The target is a putative beta-lactamase-inhibitor-like PepSY-like domain-containing protein from Mesonia.

Target sequence: MMRKWIILGILTLSAVLVGQAQENLDKLPTKALEIVKVNYAGHEIDKVNADPNSGEDSYQVKFKNGTKIDFNEKGEPTQISGEEKVPYDLIPEKMKFFLENRYQDDYVTDWKMDDDGHQIEMKSGAELVFDSDGNFLRNKDL

Starting antibody Fv, numbered sequentially along each chain: VH: EVKLEESGGGLVQPGGSLKLSCAASGFTVSDYAMSWVRQTPDKRLELVAATFRDGDNTYYPDSVKGRFTISRDRAKNTLYLQMSSLKSEDTAMYYCTRGNPEGPLMFEYWGQGTLVTVSA VL: DIVMTQSQKFMSTSVGDRVTVTCKASQNIEDYLAWYQQKPGQSPKGLIYSATNRFSGVPDRFIGSGSGTDFTLTISNVQSGDLAEYFCQQTFQPPVTFGAGTKLELK

The two are predicted to dock like this:
């Protein structure tokens, strides 16, 4: 089910940047578009891919800094990857507490999330697993 | 040479507000996790607010979430605690604390404290 | 919430003795434990972080040990200045919680 979005608002914000990426932004679910606008304000979009028939990886936004966000059909994030810090506002509170308390000189660059929990990779290369409530389960790098 | 000096405590009615200050010297306040810990009259300790080293992330327990706000002024090298909607159970000595680099919520240094009394 | 239990509220000792203060966590907290000292009329002071590491300037006679659920603070060769209240604290997960304290007194 394709969702059409009013392009006028997007064109006023992004018209200078990329016509192709602007065209595909209106294909994003409302939830996904809000995340991009709120949490990635000021980041330049490189590409927006939409395949609403693929299910879990229905949408992808790629930024020019190399960051990629995958969204499911509902517009919920399923993966974030790249070299840049994942914005703290996206990270569940219990996970933020754990990371700031134990990995304070580090930051999240990769994050896979689903109904079962979270898997993250830190800039240092540490790979951490959390349950769906944000409780720490294990460090894979043992 | 690390010194933390709290101020701004006092007597306030329930529902009132106070802003606590903590002047820091001997270090740059933005280089460390900074926290407020309170000690109630029965001597129990509770962490009520923390701001982590880069300042993007804060922590509050449920007992004060939405009522207390931690902040810092880097130019003045000062930590703040804005308290609102105060309750009698908020009566305590409030300490400014600095965390250890390896354990940001393991408090190496404590100020002398400032007393907050909330009475009906 | 993780409950930190210091089962002895008071402990009697003499100068020169060796005393052990205990702290038990209600679940595994690995080594995410700190110890604090509070002398009468003073603010708390950091003693031990990460279960076993002394903060800068803490005398060698303060020895933290343990991991998981059972932790101890051992004070060897007790000095009169060590007569204080001692608190443990976990930082493993929110909410951060403290023990109720153990007061070390002269016999």
């Amino acid at each position: 089910m394709m969702r059409k979005w009013i392009i006028l608002g997007i064109l006023t914000l992004s018209a200078v940047l990329v016509g192709q990426a602007q065209e595909n932004l209106d294909k994003l679910p409302t939830k996904a578009l809000e995340i991009v606008k709120v949490n990635y304000a000021g980041h330049e979009i490189d590409k927006v891919n939409a395949d609403p028939n693929s299910g879990e990886d229905s949408y992808q936004v790629k930024f020019k800094n190399g960051t990629k966000i995958d969204f499911n059909e509902k517009g919920e994030p399923t993966q974030i990857s790249g070299e840049e810090k994942v914005p703290y506002d996206l990270i569940p509170e219990k996970m933020k507490f754990f990371l700031e308390n134990r990995y304070q000189d580090d930051y999240v660059t990769d994050w896979k999330m689903d109904d079962d929990g979270h898997q993250i990779e830190m800039k240092s290369g540490a790979e951490l697993v959390f349950d769906s409530d944000g409780n720490f389960l294990r460090n894979k790098d043992l | 040479e690390v010194k933390l000096e709290e101020s701004g405590g006092g007597l306030v009615q329930p529902g009132g507000s106070l802003k606590l200050s903590c002047a820091a010297s001997g270090f740059t306040v933005s280089d460390y996790a900074m926290s407020w810990v309170r000690q109630t009259p029965d001597k129990r300790l509770e962490l009520v607010a923390a701001t982590f080293r880069d300042g993007d992330n804060t922590y509050y327990p449920d007992s004060v979430k939405g009522r207390f706000t931690i902040s810092r002024d880097r130019a003045k090298n000062t930590l703040y605690l804005q308290m609102s909607s105060l309750k009698s159970e908020d009566t305590a000595m409030y300490y400014c604390t600095r965390g250890n680099p390896e354990g940001p919520l393991m408090f190496e240094y404590w100020g002398q404290g400032t007393l907050v009394t909330v009475s009906a | 919430d993780i409950v930190m239990t210091q089962s002895q509220k008071f402990m009697s000792t003499s100068v020169g003795d060796r005393v052990t203060v205990t702290c038990k966590a209600s679940q595994n907290i690995e080594d995410y434990l700190a110890w604090y000292q509070q002398k009468p009329g003073q603010s708390p002071k950091g003693l031990i972080y990460s279960a076993t590491n002394r903060f800068s300037g803490v005398p060698d006679r303060f020895i933290g040990s343990g991991s998981g659920t059972d932790f101890t603070l051992t004070i060897s060769n007790v000095q009169s200045g060590d007569l204080a209240e001692y608190f443990c604290q976990q930082t493993f997960q929110p909410p951060v919680t403290f023990g109720a304290g153990t007061k070390l007194e002269l016999k």

All structures and binding outcomes described here come from computation, not from experiment.

## Mutant 1: VH F52E and VL E30L

In the starting design, VH F52 rests against target E100, while VL E30 only grazes target R102. With both replacements, predicted binding is much weaker, and the starting design remains the current lead. The mutant cannot be placed reliably on the target, so its contacts are unknown. A carboxylate at VH 52 may repel target E100, but the VL replacement could also contribute.

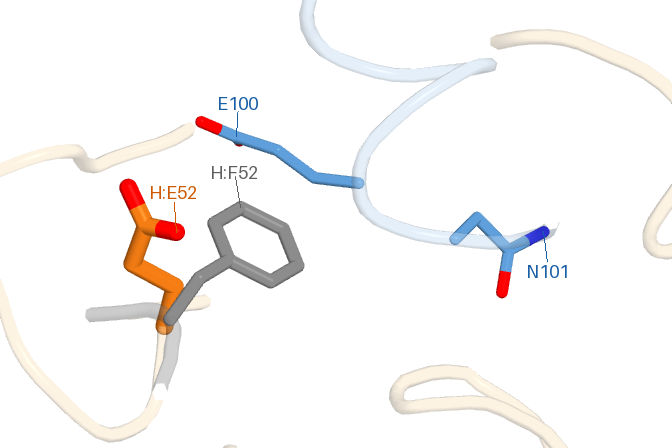
VH F52E near target E100 and N101, with the old side chain gray, the new one orange and target residues blue. Each close-up shows one of several predicted models, with close polar atoms joined by dashes; only those that persist from model to model count as bonds in the text.

## Mutant 2: VH N57R and VH P101Q

VH N57 lies against target Y88, K96 and E100, and the backbone of VH P101 hydrogen-bonds to target Q104. Predicted affinity falls, and the pair is dropped. VH Q101 keeps the backbone bond. VH R57 forms a salt bridge with target E100 but leaves target Y88 and K96, and VH D54 loses its bridge to target K85. These losses may outweigh the new charge pair.

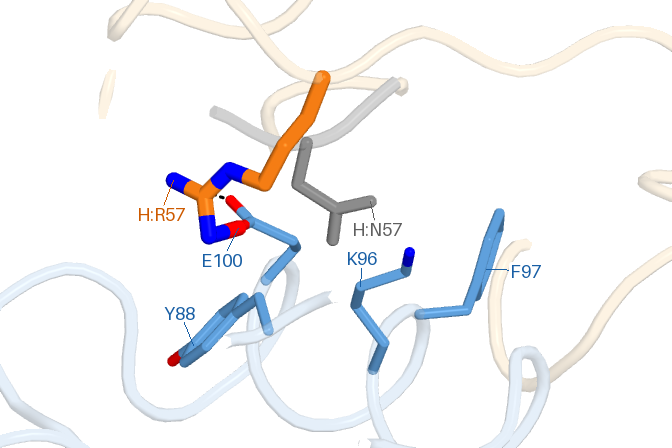
VH N57R with target Y88, K96, F97 and E100.

## Mutant 3: VH D54S and VH N57T

VH D54 pairs with target K85 but sits close to the like-charged target E100. VH N57 touches target Y88, K96 and E100. Computed binding goes up, making this mutant the current lead. Both new side chains hydrogen-bond to target E100, and VH F52 gains contact with target F97. Offering this carboxylate hydroxyl donors while removing a neighboring negative charge probably repays the lost salt bridge.

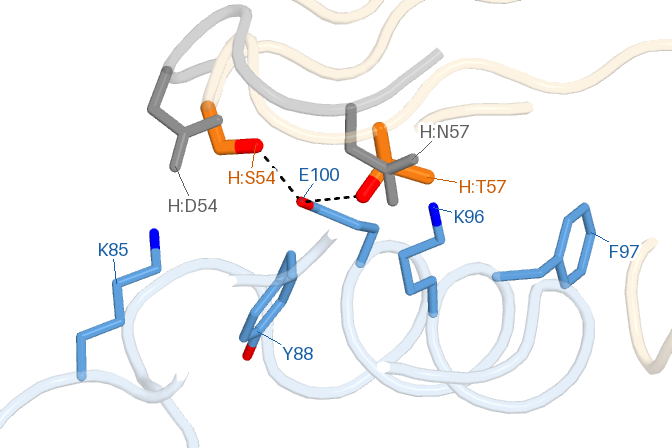
VH D54S and VH N57T with target K85, Y88, K96, F97 and E100.

## Mutant 4: VH D56G and VH L105I

VH D56 forms a salt bridge with target K85, touches target Y88 and lies near target E100. VH L105 leans on target F97. Predicted binding is essentially unchanged, so the current lead stands. VH I105 still meets target F97, VH G56 has no lasting contact, and VH T57 leaves target K96. Removing the aspartate may cancel an attraction and a repulsion together.

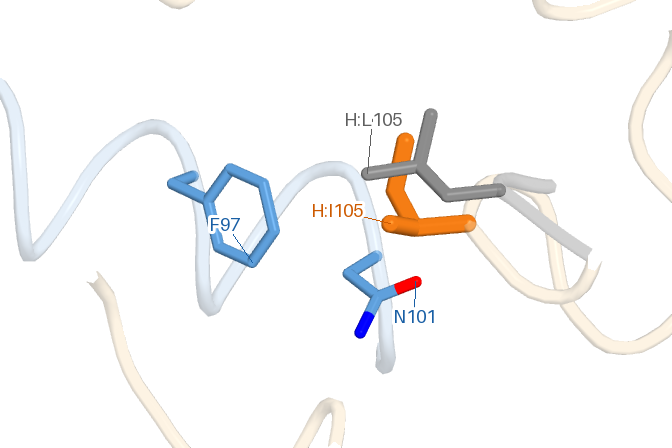
VH L105I with target F97 and N101.

## Mutant 5: VH L105M and VL P94A

Both original residues contact target F97, and VL P94 also reaches target K94. Computed binding stays about level, and neither replacement is kept. Both new residues still touch target F97, which appears to accept varied nonpolar partners. The contact with target K94 and a salt bridge from VL E30 to target R102 disappear without evident net cost.

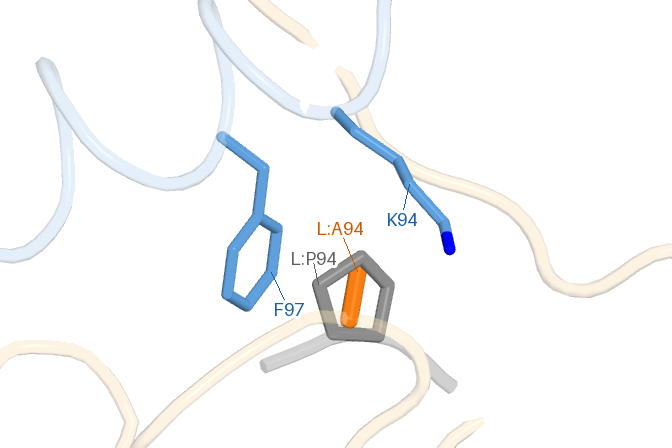
VL P94A with target K94 and F97.

## Mutant 6: VH F52L and VH T57A

VH F52 covers target F97 and E100, while VH T57 touches target K96 and hydrogen-bonds to target E100. Predicted affinity falls sharply, and the mutant is set aside. The smaller residues keep the same neighbors, but alanine cannot supply the hydrogen bond. VH D56 also parts from target K85, and VL V96 from target F97. Looser packing and lost polar contacts may be responsible, although new contacts form elsewhere and the size of the drop is not fully explained.

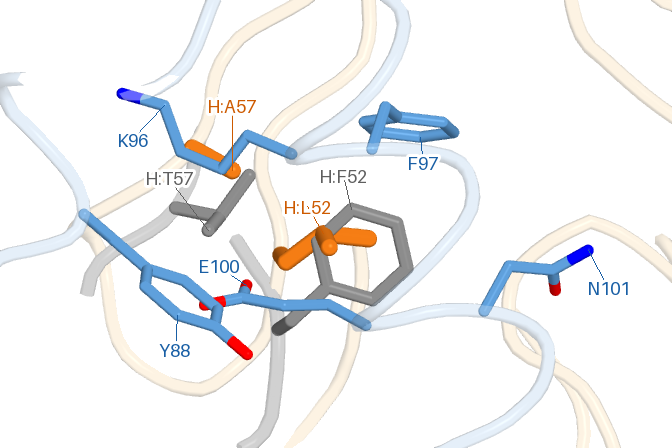
VH F52L and VH T57A with target Y88, K96, F97, E100 and N101.

## Mutant 7: VL T91D and VL Q93N

VL T91 bonds through its backbone to target N101, and VL Q93 only brushes target F97 and N135. The pair is predicted to boost binding and joins the current lead. VL D91 adds a side-chain hydrogen bond to target N101 and a salt bridge to target R102. VL N93 settles against target N135 and F136, bonding to the latter's backbone. VH L105 also gains a backbone bond to target N101, and VL Y32 reaches target F98. This network apparently outweighs the lost bridges from VH D56 to target K85 and from VL E30 to target R102.

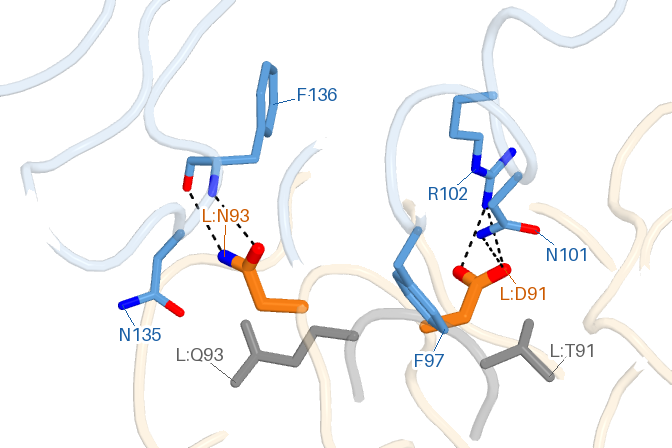
VL T91D and VL Q93N with target F97, N101, R102, N135 and F136.

## Mutant 8: VH F52Y and VH S54D

VH F52 now contacts target F97, E100 and N101, and VH S54 hydrogen-bonds to target E100. The combination is computed to be unfavorable and is not carried forward. VH Y52 touches only target E100, while VH D54 puts a negative charge back beside that glutamate. Reduced ring packing and renewed repulsion are both plausible causes.

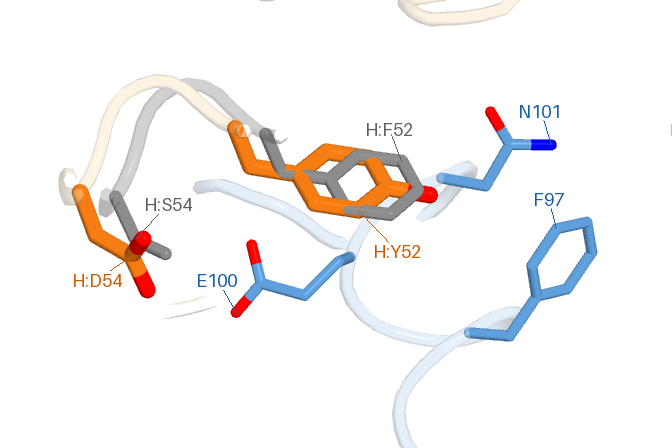
VH F52Y and VH S54D with target F97, E100 and N101.

## Mutant 9: VH R53P and VH P104G

VH R53 lies along target Q104 and forms a salt bridge with target D105, while VH P104 touches target N101. Predicted affinity hardly moves, leaving the current lead in place. VH P53 retains contact with target Q104 but loses the bridge, and VH G104 bonds backbone to backbone with target N101. Backbone bonds from VH P101 and VL D91 also vanish, so the contacts do not readily explain the even result.

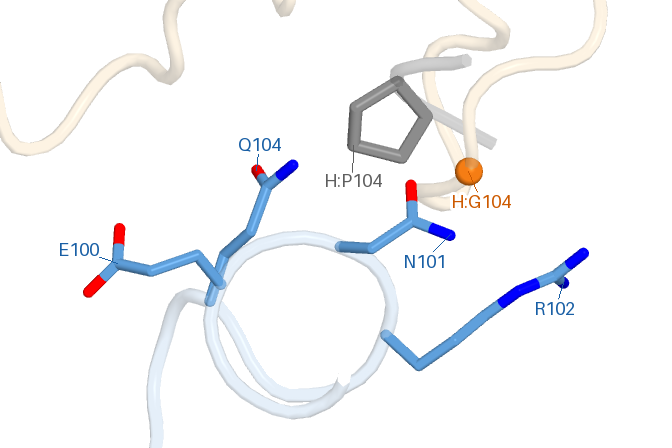
VH P104G with target E100, N101, R102 and Q104.

## Mutant 10: VH R53K and VL N93H

VH R53 engages target Q104 and D105, and VL N93 fits against target N135 and F136. Computed binding goes down, and both replacements are discarded. Lysine preserves the arginine's contacts, but VL H93 loses the bond to the target F136 backbone and makes only glancing contact. VL Y32 also leaves target F98. The bulkier histidine seems the likelier cause, though it is not tested alone.

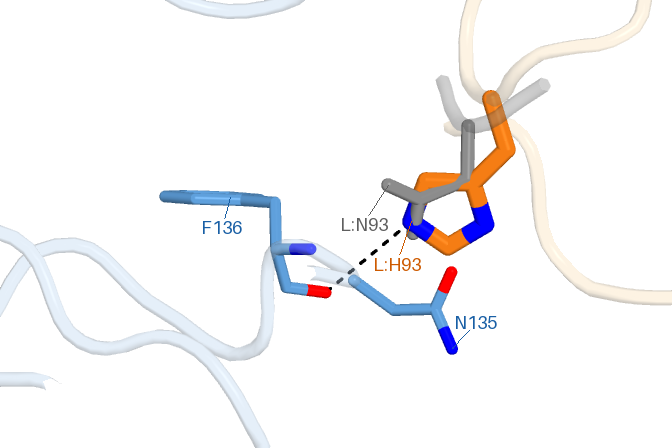
VL N93H with target N135 and F136.

## Mutant 11: VL S50A and VL D91N

VL S50 scarcely reaches target R102, whereas VL D91 forms a salt bridge with it and hydrogen-bonds to target N101. Predicted binding is weaker, so the current lead is retained. VL A50 makes no stable contact, and VL N91 keeps only its backbone bond to target N101. Since asparagine resembles aspartate in size, the missing charge is a likely explanation.

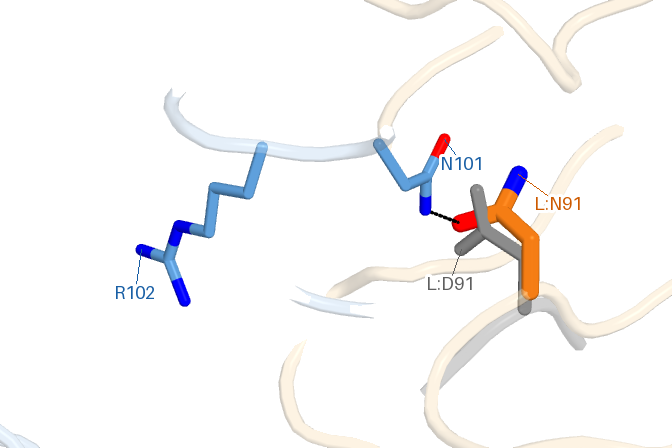
VL D91N with target N101 and R102.

## Mutant 12: VH G103S and VH L105M

VH G103 has no persistent target contact. VH L105 touches target F97 and N101, bonding to the latter through its backbone. Predicted affinity rises, and this mutant becomes the current lead. VH S103 adds a hydrogen bond to target R102, while VH M105 preserves the leucine's contacts. The new hydroxyl offers a plausible reason, but its effect cannot be separated from that of the methionine.

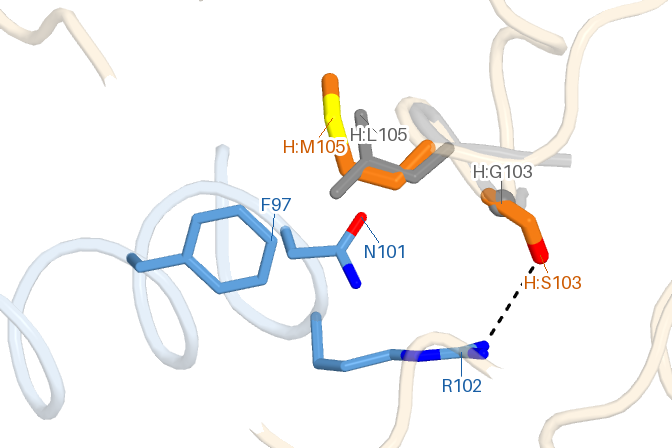
VH G103S and VH L105M with target F97, N101 and R102.

## Mutant 13: VH E102G and VL D91N

VH E102 skims target N101, R102 and Q104, while VL D91 holds target N101 and R102. These replacements are predicted to diminish binding and are left behind. VH G102 remains peripheral. VL N91 keeps the hydrogen bonding to target N101, but target R102 loses both its salt bridge and its bond to VH S103, which probably accounts for the decline.

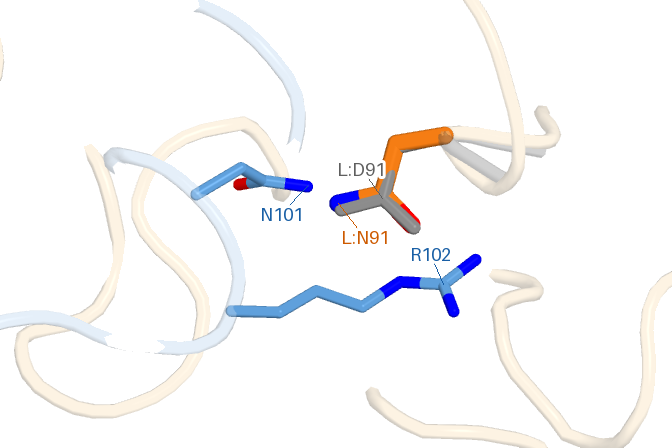
VL D91N beside target N101 and R102.

## Mutant 14: VL Y32F and VL D91N

VL Y32 rests on target F98 and R102, and VL D91 bonds to target N101 and R102. Computed binding goes down, and the current lead stays. VL F32 preserves the ring contacts, but target R102 again loses its links to VL 91 and VH S103. A new salt bridge from VL D31 to that arginine apparently fails to compensate.

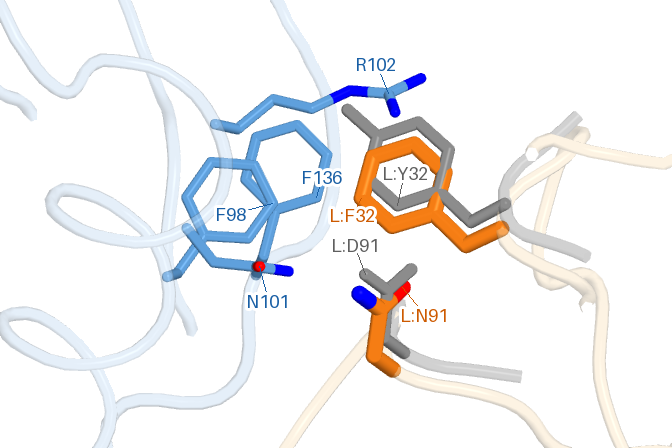
VL Y32F and VL D91N with target F98, N101, R102 and F136.

## Mutant 15: VH P101A and VL D91T

The VH P101 backbone bonds to target Q104, and VL D91 engages target N101 and R102. The pair is computed to be unfavorable and is not adopted. Hydrogen bonds to target Q104 and N101 survive, but the salt bridge and the VH S103 bond to target R102 do not. This again suggests that the charge at VL 91 matters.

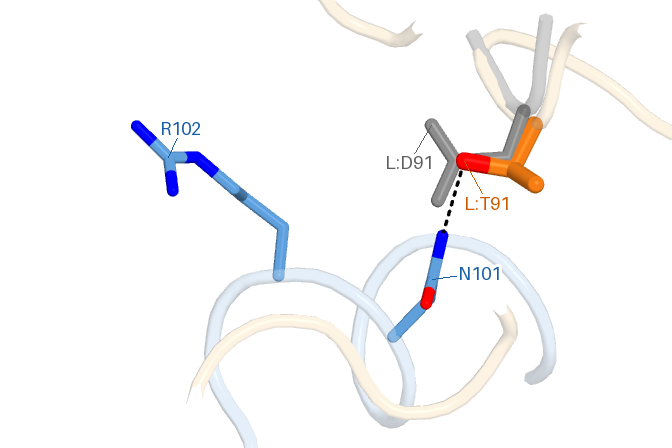
VL D91T with target N101 and R102.

## What the predictions favor

The best design is mutant 12, which carries VH D54S, N57T, G103S and L105M together with VL T91D and Q93N. Its predicted binding is much stronger than that of the starting design, and its interface is modelled with confidence.

Final sequence: VH: EVKLEESGGGLVQPGGSLKLSCAASGFTVSDYAMSWVRQTPDKRLELVAATFRSGDTTYYPDSVKGRFTISRDRAKNTLYLQMSSLKSEDTAMYYCTRGNPESPMMFEYWGQGTLVTVSA VL: DIVMTQSQKFMSTSVGDRVTVTCKASQNIEDYLAWYQQKPGQSPKGLIYSATNRFSGVPDRFIGSGSGTDFTLTISNVQSGDLAEYFCQQDFNPPVTFGAGTKLELK

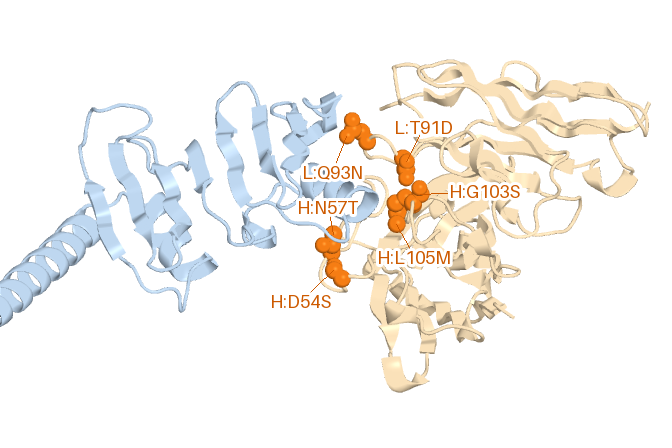
The final complex, with the target pale blue, the binder pale orange and side chains that differ from the start as orange spheres.

Because every mutant pairs two replacements, preferences at single positions are inferences. The predictions favor aromatic and nonpolar cover over target F97, supplied by VH F52, Y59 and M105 and by VL P94 and V96. Near target E100, they favor small hydroxyl-bearing residues at VH 54 and 57. Target N101 and R102 are best served by aspartate at VL 91, with serine at VH 103 and a ring at VL 32 also meeting the arginine. Asparagine at VL 93 suits the backbone of target F136.

Salt bridges from VH R53 to target D105 and from VH K65 to target E93 complete the interface, although the former appears dispensable. The choices to avoid are acidic residues facing target E100, departures from phenylalanine at VH 52, arginine or alanine at VH 57, histidine at VL 93, and a neutral residue at VL 91.